# A nanobody at the surface of an archaeal kinase

Our starting design is a 119-residue nanobody set against a putative adenylyl-sulfate kinase from Archaea, possibly a single domain of it. Every structure and outcome here is a computed prediction, plausible but untested by experiment.

Target: MRAKHGLLVWITGLAGTGKTLLAEKVYTGLCRQRPNTVHLDGDVMRTILGEHGHSLEDRKKTARIYARLAAALTRQGITVVVSTISLFHEIHAYNAKNNARYVEVLLRVDEEELLRRNKKLLYTRGRNVMGIHQRPEFPKRPALVLENNTRAQLSQNARKILTLSMRK

Starting nanobody: QVQLQESGGGLVQSGGSLRLSCAASRNFPRIKMAGWYRQAPGNQRELVASIISENNTDYVDSVKGRFTISRDIAENTVYLQMNSLNPEDTAVYYCKGAFLLGDDFEGYWGKGTQVTVSS

Folding the sequences together gives this model.
């Protein structure tokens, strides 16, 4: 019996928007109905792939790997939850084209709260030379745009994603 | 190539005041968060004050009530007002600024400025 095409749930946003924690809740919920479900977290995948560089082009290469892997899995009937920054229009376009069922989620957090979540940067190693400035390419047509400032919102957002993901 | 630039250090008598500045180019992205650190000879660099927003500042106990961190967004500059200085405040003071560059936050150090407090 041929497996039905899988689902891609792509959870994206700036660093500190709670992508991983939200994706874990969505993954757990999906597993109850879809035993062939995996979660590909951006940090976990970077470790597996062996330390890619941090330039714009390196980040794009990494994002292309994530998108291609996700599509290869969904074509085999696997449900894939991805939590990643990967804010590139080429990636969003690839995902939409190459996955029969695709739920794209953009997370947002108010700037002040986002800064609080990234406060640890003040305690970690810094650099002496400025990096290249580039504007992020937010999804143009996400299925959901979710505010994720509170624990209550996190739970509500997981339910919204699960509801949309289980529609026929 | 853009770098954070500290200024305002120098020699001051015990009980005196200094105002440190830490600036990035006006053409560079805004400093989103910042910290002032200090390093005395033989010691590790330690965080002295931090600012995330006008309503979210923090200080190490030894400088509370004497030091005030602030930010001028238009000038892309962070300040440390240091009052009631004592010889134990003598150190090289470093600014660390955090910036949103593309889709992630990155932190950068300034070069440091010497503060010397004489008795």
């Amino acid at each position: 019996m041929r497996a039905k095409h899988g689902l891609l749930v792509w959870i994206t946003g700036l660093a500190g928007t709670g992508k991983t924690l939200l994706a874990e809740k969505v993954y757990t919920g999906l597993c109850r109905q879809r035993p062939n479900t995996v979660h590909l977290d951006g940090d976990v995948m970077r470790t597996i792939l062996g330390e890619h560089g941090h330039s714009l082009e390196d980040r794009k290469k990494t994002a292309r790997i994530y998108a291609r892997l996700a599509a290869a899995l969904t074509r085999q009937g696997i449900t894939v939850v991805v939590s990643t920054i990967s804010l590139f229009h080429e990636i969003h376009a690839y995902n939409a084209k190459n996955n029969a069922r695709y739920v794209e989620v953009l997370l947002r957090v108010d700037e002040e709260e986002l800064l609080r979540r990234n406060k640890k940067l003040l305690y970690t190693r810094g650099r002496n030379v400025m990096g290249i400035h580039q504007r992020p390419e937010f999804p143009k047509r996400p299925a959901l745009v979710l505010e994720n400032n509170t624990r209550a919102q996190l739970s509500q957002n997981a339910r919204k994603i699960l509801t949309l993901s289980m529609r026929k | 190539q853009v770098q954070l630039q500290e200024s305002g250090g120098g020699l001051v008598q015990s009980g005196g005041s200094l105002r440190l500045s830490c600036a990035a180019s006006r053409n560079f992205p805004r400093i989103k968060m910042a910290g002032w650190y200090r390093q005395a000879p033989g010691n590790q660099r330690e965080l002295v004050a931090s600012i995330i927003s006008e309503n979210n500042t923090d200080y190490v106990d030894s400088v509370k009530g004497r030091f005030t961190i602030s930010r001028d967004i238009a000038e892309n500059t962070v300040y440390l007002q240091m009052n009631s200085l004592n010889p134990e405040d003598t150190a090289v003071y470093y600014c660390k600024g955090a910036f949103l560059l593309g889709d992630d936050f990155e932190g950068y150090w300034g070069k440091g400025t010497q503060v010397t407090v004489s008795s």

Residues are numbered sequentially along each chain, with no antibody scheme. The nanobody's CDR1 and CDR2 lie against a helical stretch of the target, from E111 to Y123. CDR3 touches that stretch too and reaches the loops beside it, while framework residues line the edges.

Each design edits the template, meaning the best nanobody so far. At first, that is the starting design.

## Along CDR3

Q: What does L100K, in CDR3, do to recognition of the target?

A: Predicted recognition suffers. L100 only grazes the target's L14, yet with lysine the nanobody has no reliable placement. A charge may be unwelcome here, or leucine may support the loop's shape; so slight a contact leaves the cause open.

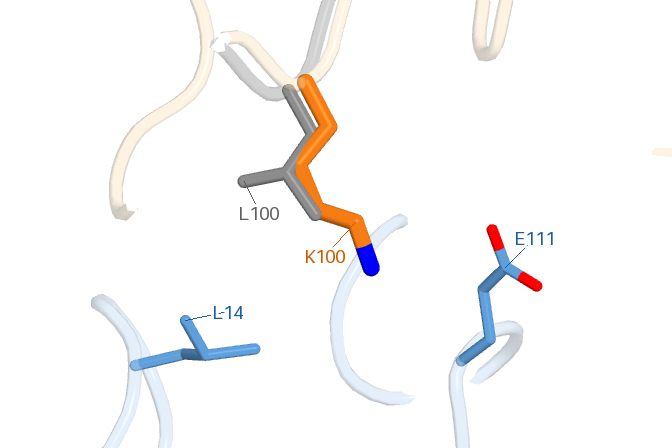
L100K near the target's L14 and E111, with the old side chain gray, the new one orange and target residues blue. These views use one predicted model apiece and draw its polar contacts as dashes; the discussion ignores those that don't recur across predictions.

Q: Should F105M be avoided?

A: Not necessarily; it is predicted to be about neutral, and the template stays. F105 packs against the target's L114, L115 and N118. Methionine keeps L115 and N118 and trades L114 for L121, while the nanobody's D103 gains a backbone hydrogen bond with target A15. A flexible, nonpolar chain seems able to stand in for the ring.

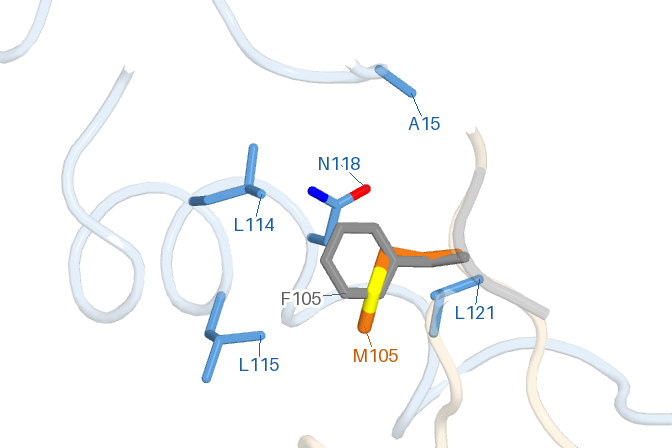
F105M with the target's A15, L114, L115, N118 and L121.

Q: Is binding preserved in the D103S variant?

A: Yes, predicted binding is essentially preserved, so the template is unchanged. D103 forms a salt bridge with the target's R59 and rests on I85. Serine gives up the bridge, keeps I85 and bonds to A15, backbone to backbone. Elsewhere, the nanobody's L101 meets target H133, and its S53 loses a hydrogen bond to target E112. The salt bridge appears replaceable.

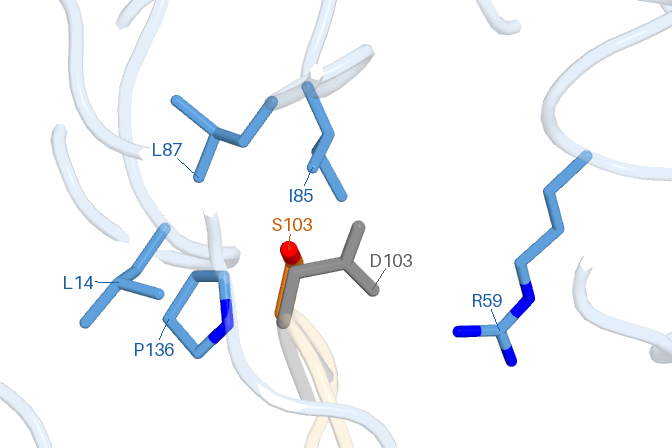
D103S with the target's R59, I85 and L87.

Q: Is binding preserved, improved or reduced following E106Y?

A: Greatly improved, in the prediction, and this design becomes the template. E106 forms salt bridges with the target's R59 and R127, whereas tyrosine packs against G131. Glycine has no side chain, so it can offer a ring a close approach to the backbone.

Other contacts shift too. The nanobody's K96 gains a hydrogen bond to target T124, D103 bonds to the backbone of target A15, and D104 packs on that alanine. Meanwhile, Q1 leaves target V129, and G107 and Y108 lose contacts with target R127. The benefit may come from this resettling as much as from the ring itself.

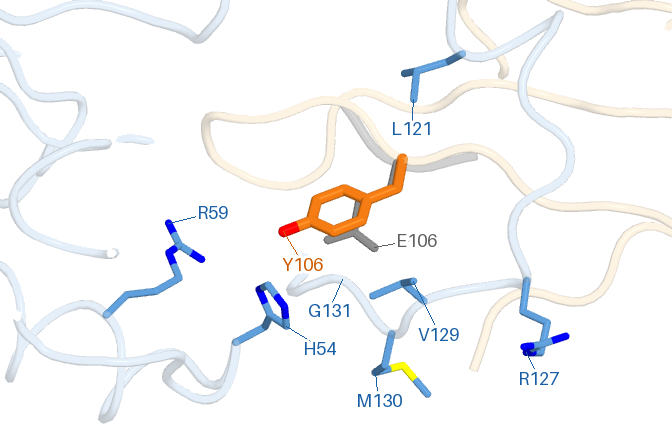
E106Y with the target's R59, R127 and G131.

Q: How does D104E affect recognition?

A: Recognition is expected to suffer, so we keep the E106Y template. D104 sits against the target's A15. Glutamate, with the same charge and one more carbon, packs on I85 instead, and neighbouring D103 loses its backbone bond to A15. The extra length probably nudges this turn out of position.

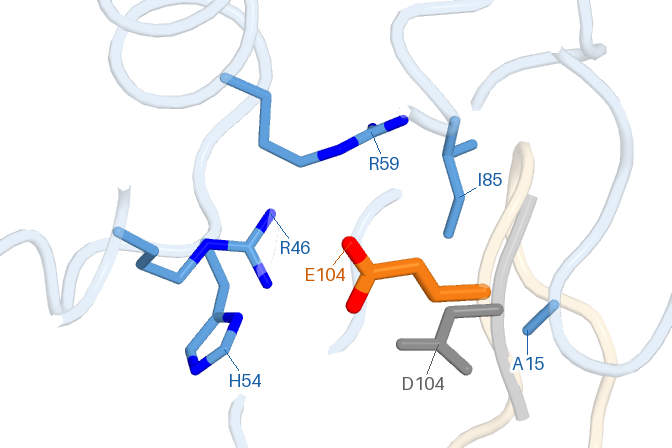
D104E with the target's A15 and I85.

## Where CDR1 meets the helical face

Q: Should M33L be avoided?

A: Yes, modelled binding drops. M33 spreads across the target's L115, N118, K119 and L122, while leucine touches only the leucines among them. Both side chains are nonpolar, so shape is the likely issue: unbranched methionine can reach farther along the surface.

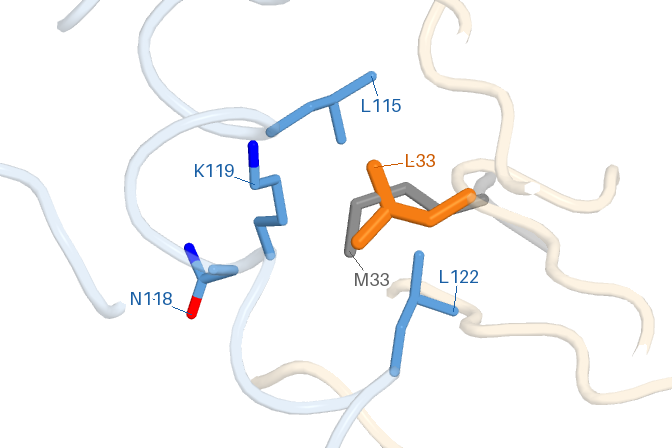
M33L with the target's L115, N118, K119 and L122.

## CDR3 and the surrounding target surface

Q: Does the G102L variant preserve binding?

A: No, predicted binding falls sharply. G102 makes a backbone hydrogen bond with the target's Q134, and with leucine no convincing complex emerges. Glycine may be needed because space is tight, or because the loop takes a bend that other residues resist.

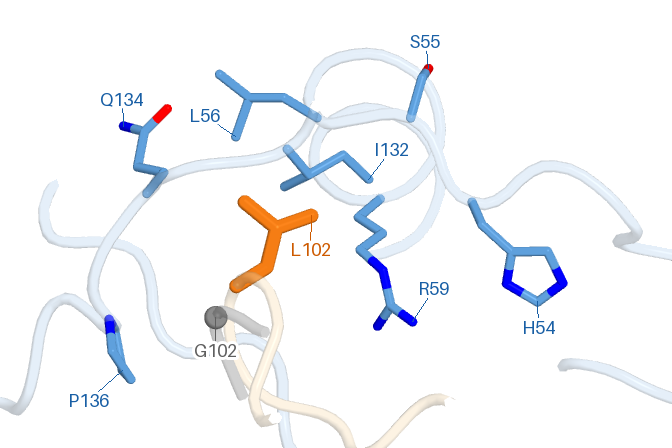
G102L with the target's R59, I132, Q134 and P136.

Q: Is binding preserved, improved or reduced after D103N?

A: Strongly reduced, by prediction. In this template, D103 combines a backbone bond to target A15, the salt bridge to R59 and packing on I85. With asparagine, the nanobody finds no dependable position. Charge loss alone is a poor explanation, since serine was tolerated in the earlier template. Perhaps a side chain this size fits only when a salt bridge compensates.

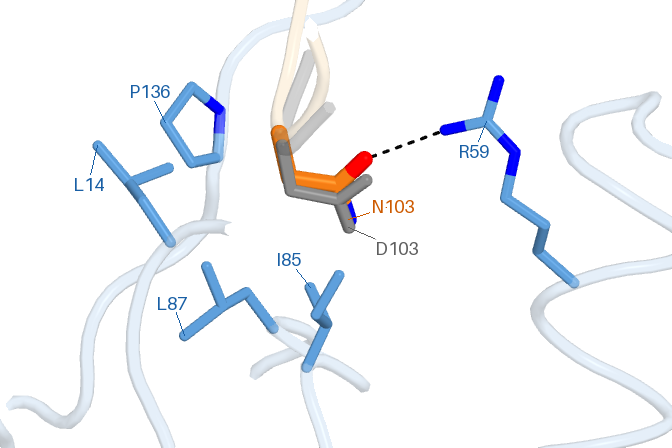
D103N with the target's R59, I85 and L87.

Q: What is the effect of F105I on recognition?

A: Computed recognition suffers badly. F105 now covers the target's L114, L115, N118 and L121, but isoleucine yields no trustworthy placement. Given that methionine was accepted earlier, being nonpolar seems insufficient. Isoleucine is shorter and branches next to the backbone, which may limit its reach or strain the loop.

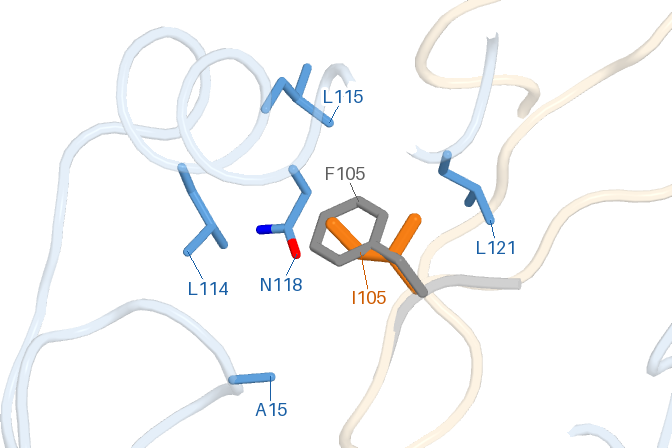
F105I with the target's L114, L115, N118 and L121.

Q: Should we avoid L101S?

A: Yes, expected binding declines. L101 rests on the target's G131. Serine instead touches I132 and hydrogen bonds to its backbone, while the nanobody's Y108 loses a bond to the backbone of target V129. The new polar contact apparently fails to repay that loss and the smaller nonpolar surface.

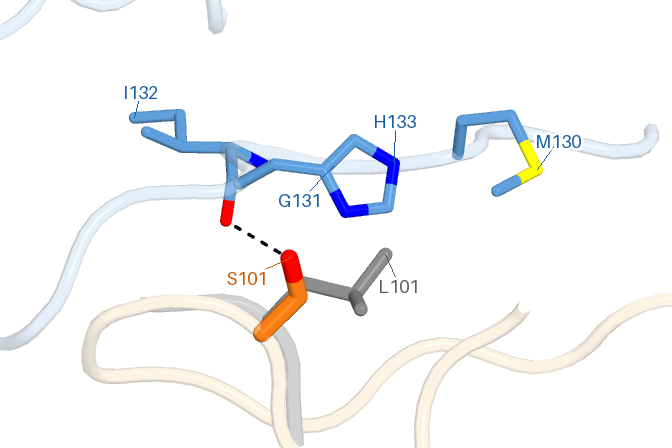
L101S with the target's G131 and I132.

Q: Is binding preserved with G107D?

A: No, it is predicted to be much weaker. G107 just brushes the target's L121 and N128, and aspartate leaves the complex without a clear arrangement. Those faint contacts explain little. The loop may need glycine's flexibility, or there may be no room for a charged group.

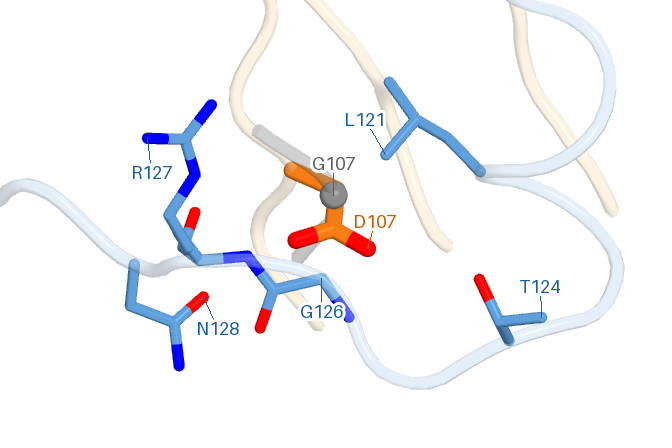
G107D with the target's L121, R127 and N128.

Q: Does G102E preserve, improve or reduce binding?

A: It greatly reduces modelled binding. Where G102 bonds to the backbone of target Q134, glutamate gives no credible docking, just as leucine did. With charged and nonpolar replacements faring alike, the problem is probably having a sizeable side chain here at all.

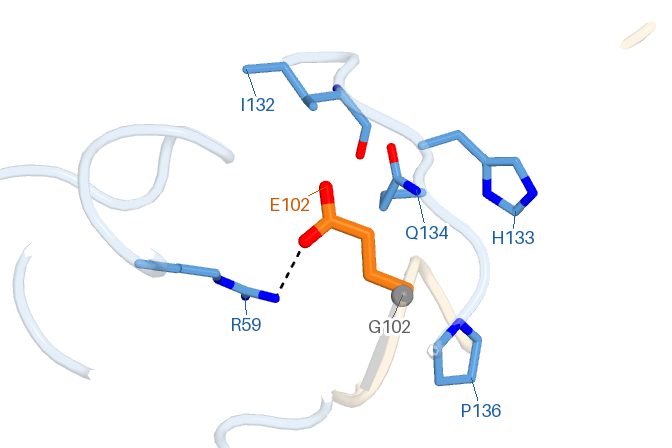
G102E with the target's R59, Q134 and P136.

## CDR2 at the edge of the helical face

Q: How does S53I change recognition of the target?

A: Predicted recognition is far poorer. S53 donates a hydrogen bond to the target's E112. Isoleucine packs against E112 and L115 instead, and the framework's Q44 picks up a bond to target R125. Since D103S lost the E112 bond without evident cost, the greater problem may be nonpolar bulk crowding a charged group.

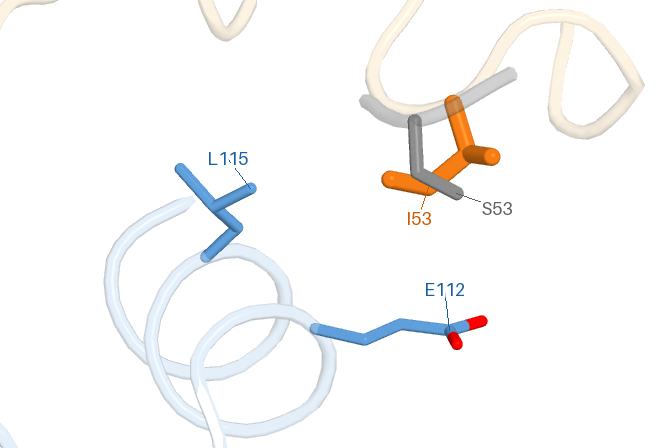
S53I with the target's E112 and L115.

## The tip and base of CDR3

Q: Should D103A be avoided?

A: No, it boosts predicted binding, and it joins E106Y in the template. Alanine keeps the backbone bond to target A15, drops the R59 salt bridge and packs on L87 in place of I85. Alongside serine and asparagine, this suggests that an uncharged residue works here if it is small. Alanine may also suit the nonpolar neighbours better than aspartate does.

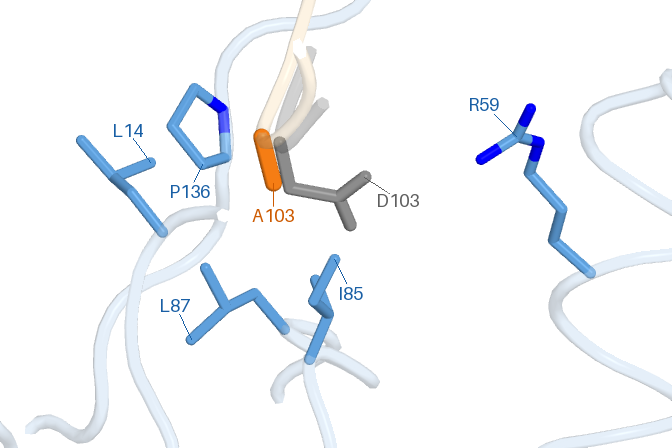
D103A with the target's R59, I85 and L87.

Q: Is binding preserved in the K96A variant?

A: No, computed binding is greatly reduced, and the template stands. At the base of CDR3, K96 hydrogen bonds to T124 and to the backbone of L121 and T124 on the target, while packing on L122. Alanine retains only that packing.

Nearby, the nanobody's Y108 loses packing on target V129, and W109 loses its bonds to G126 and N128. New contacts, from its Y37 to target L122 and Y123 and its N56 to target E112, do not make up the difference. Lysine likely anchors this region by reaching the carbonyls exposed where the helix ends.

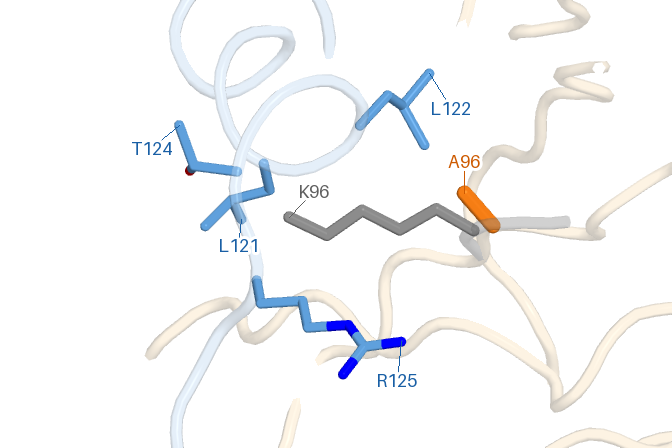
K96A with the target's L121, L122 and T124.

## What this target wants

The best design overall is E106Y/D103A. It is predicted to bind far better than the start, though its modelled interface carries only moderate confidence.

Final nanobody: QVQLQESGGGLVQSGGSLRLSCAASRNFPRIKMAGWYRQAPGNQRELVASIISENNTDYVDSVKGRFTISRDIAENTVYLQMNSLNPEDTAVYYCKGAFLLGADFYGYWGKGTQVTVSS

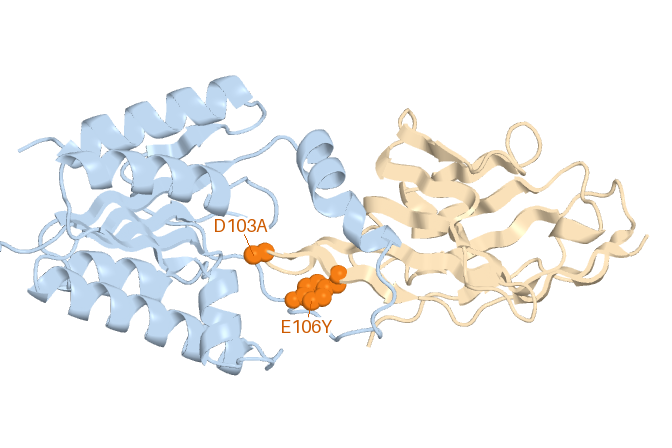
The final complex, with the target pale blue, the nanobody pale orange and the edited side chains as orange spheres.

On the target's helical face, the predictions favor long nonpolar side chains: methionine at nanobody position 33, and phenylalanine or methionine at 105. They favor lysine at 96, bonding to the end of the helix, and small, polar serine at 53.

Toward the target's loops, they favor tyrosine at 106, alanine at 103 and short aspartate at 104, with the latter pair close to target A15. Leucines at 100 and 101 and glycines at 102 and 107 are best kept.

The predictions argue against branched replacements at 33, 53 and 105, asparagine at 103, extra length at 104, and new charges at 100, 102 or 107. A close fit along CDR3 appears to matter more to this target than salt bridges to its R59 and R127.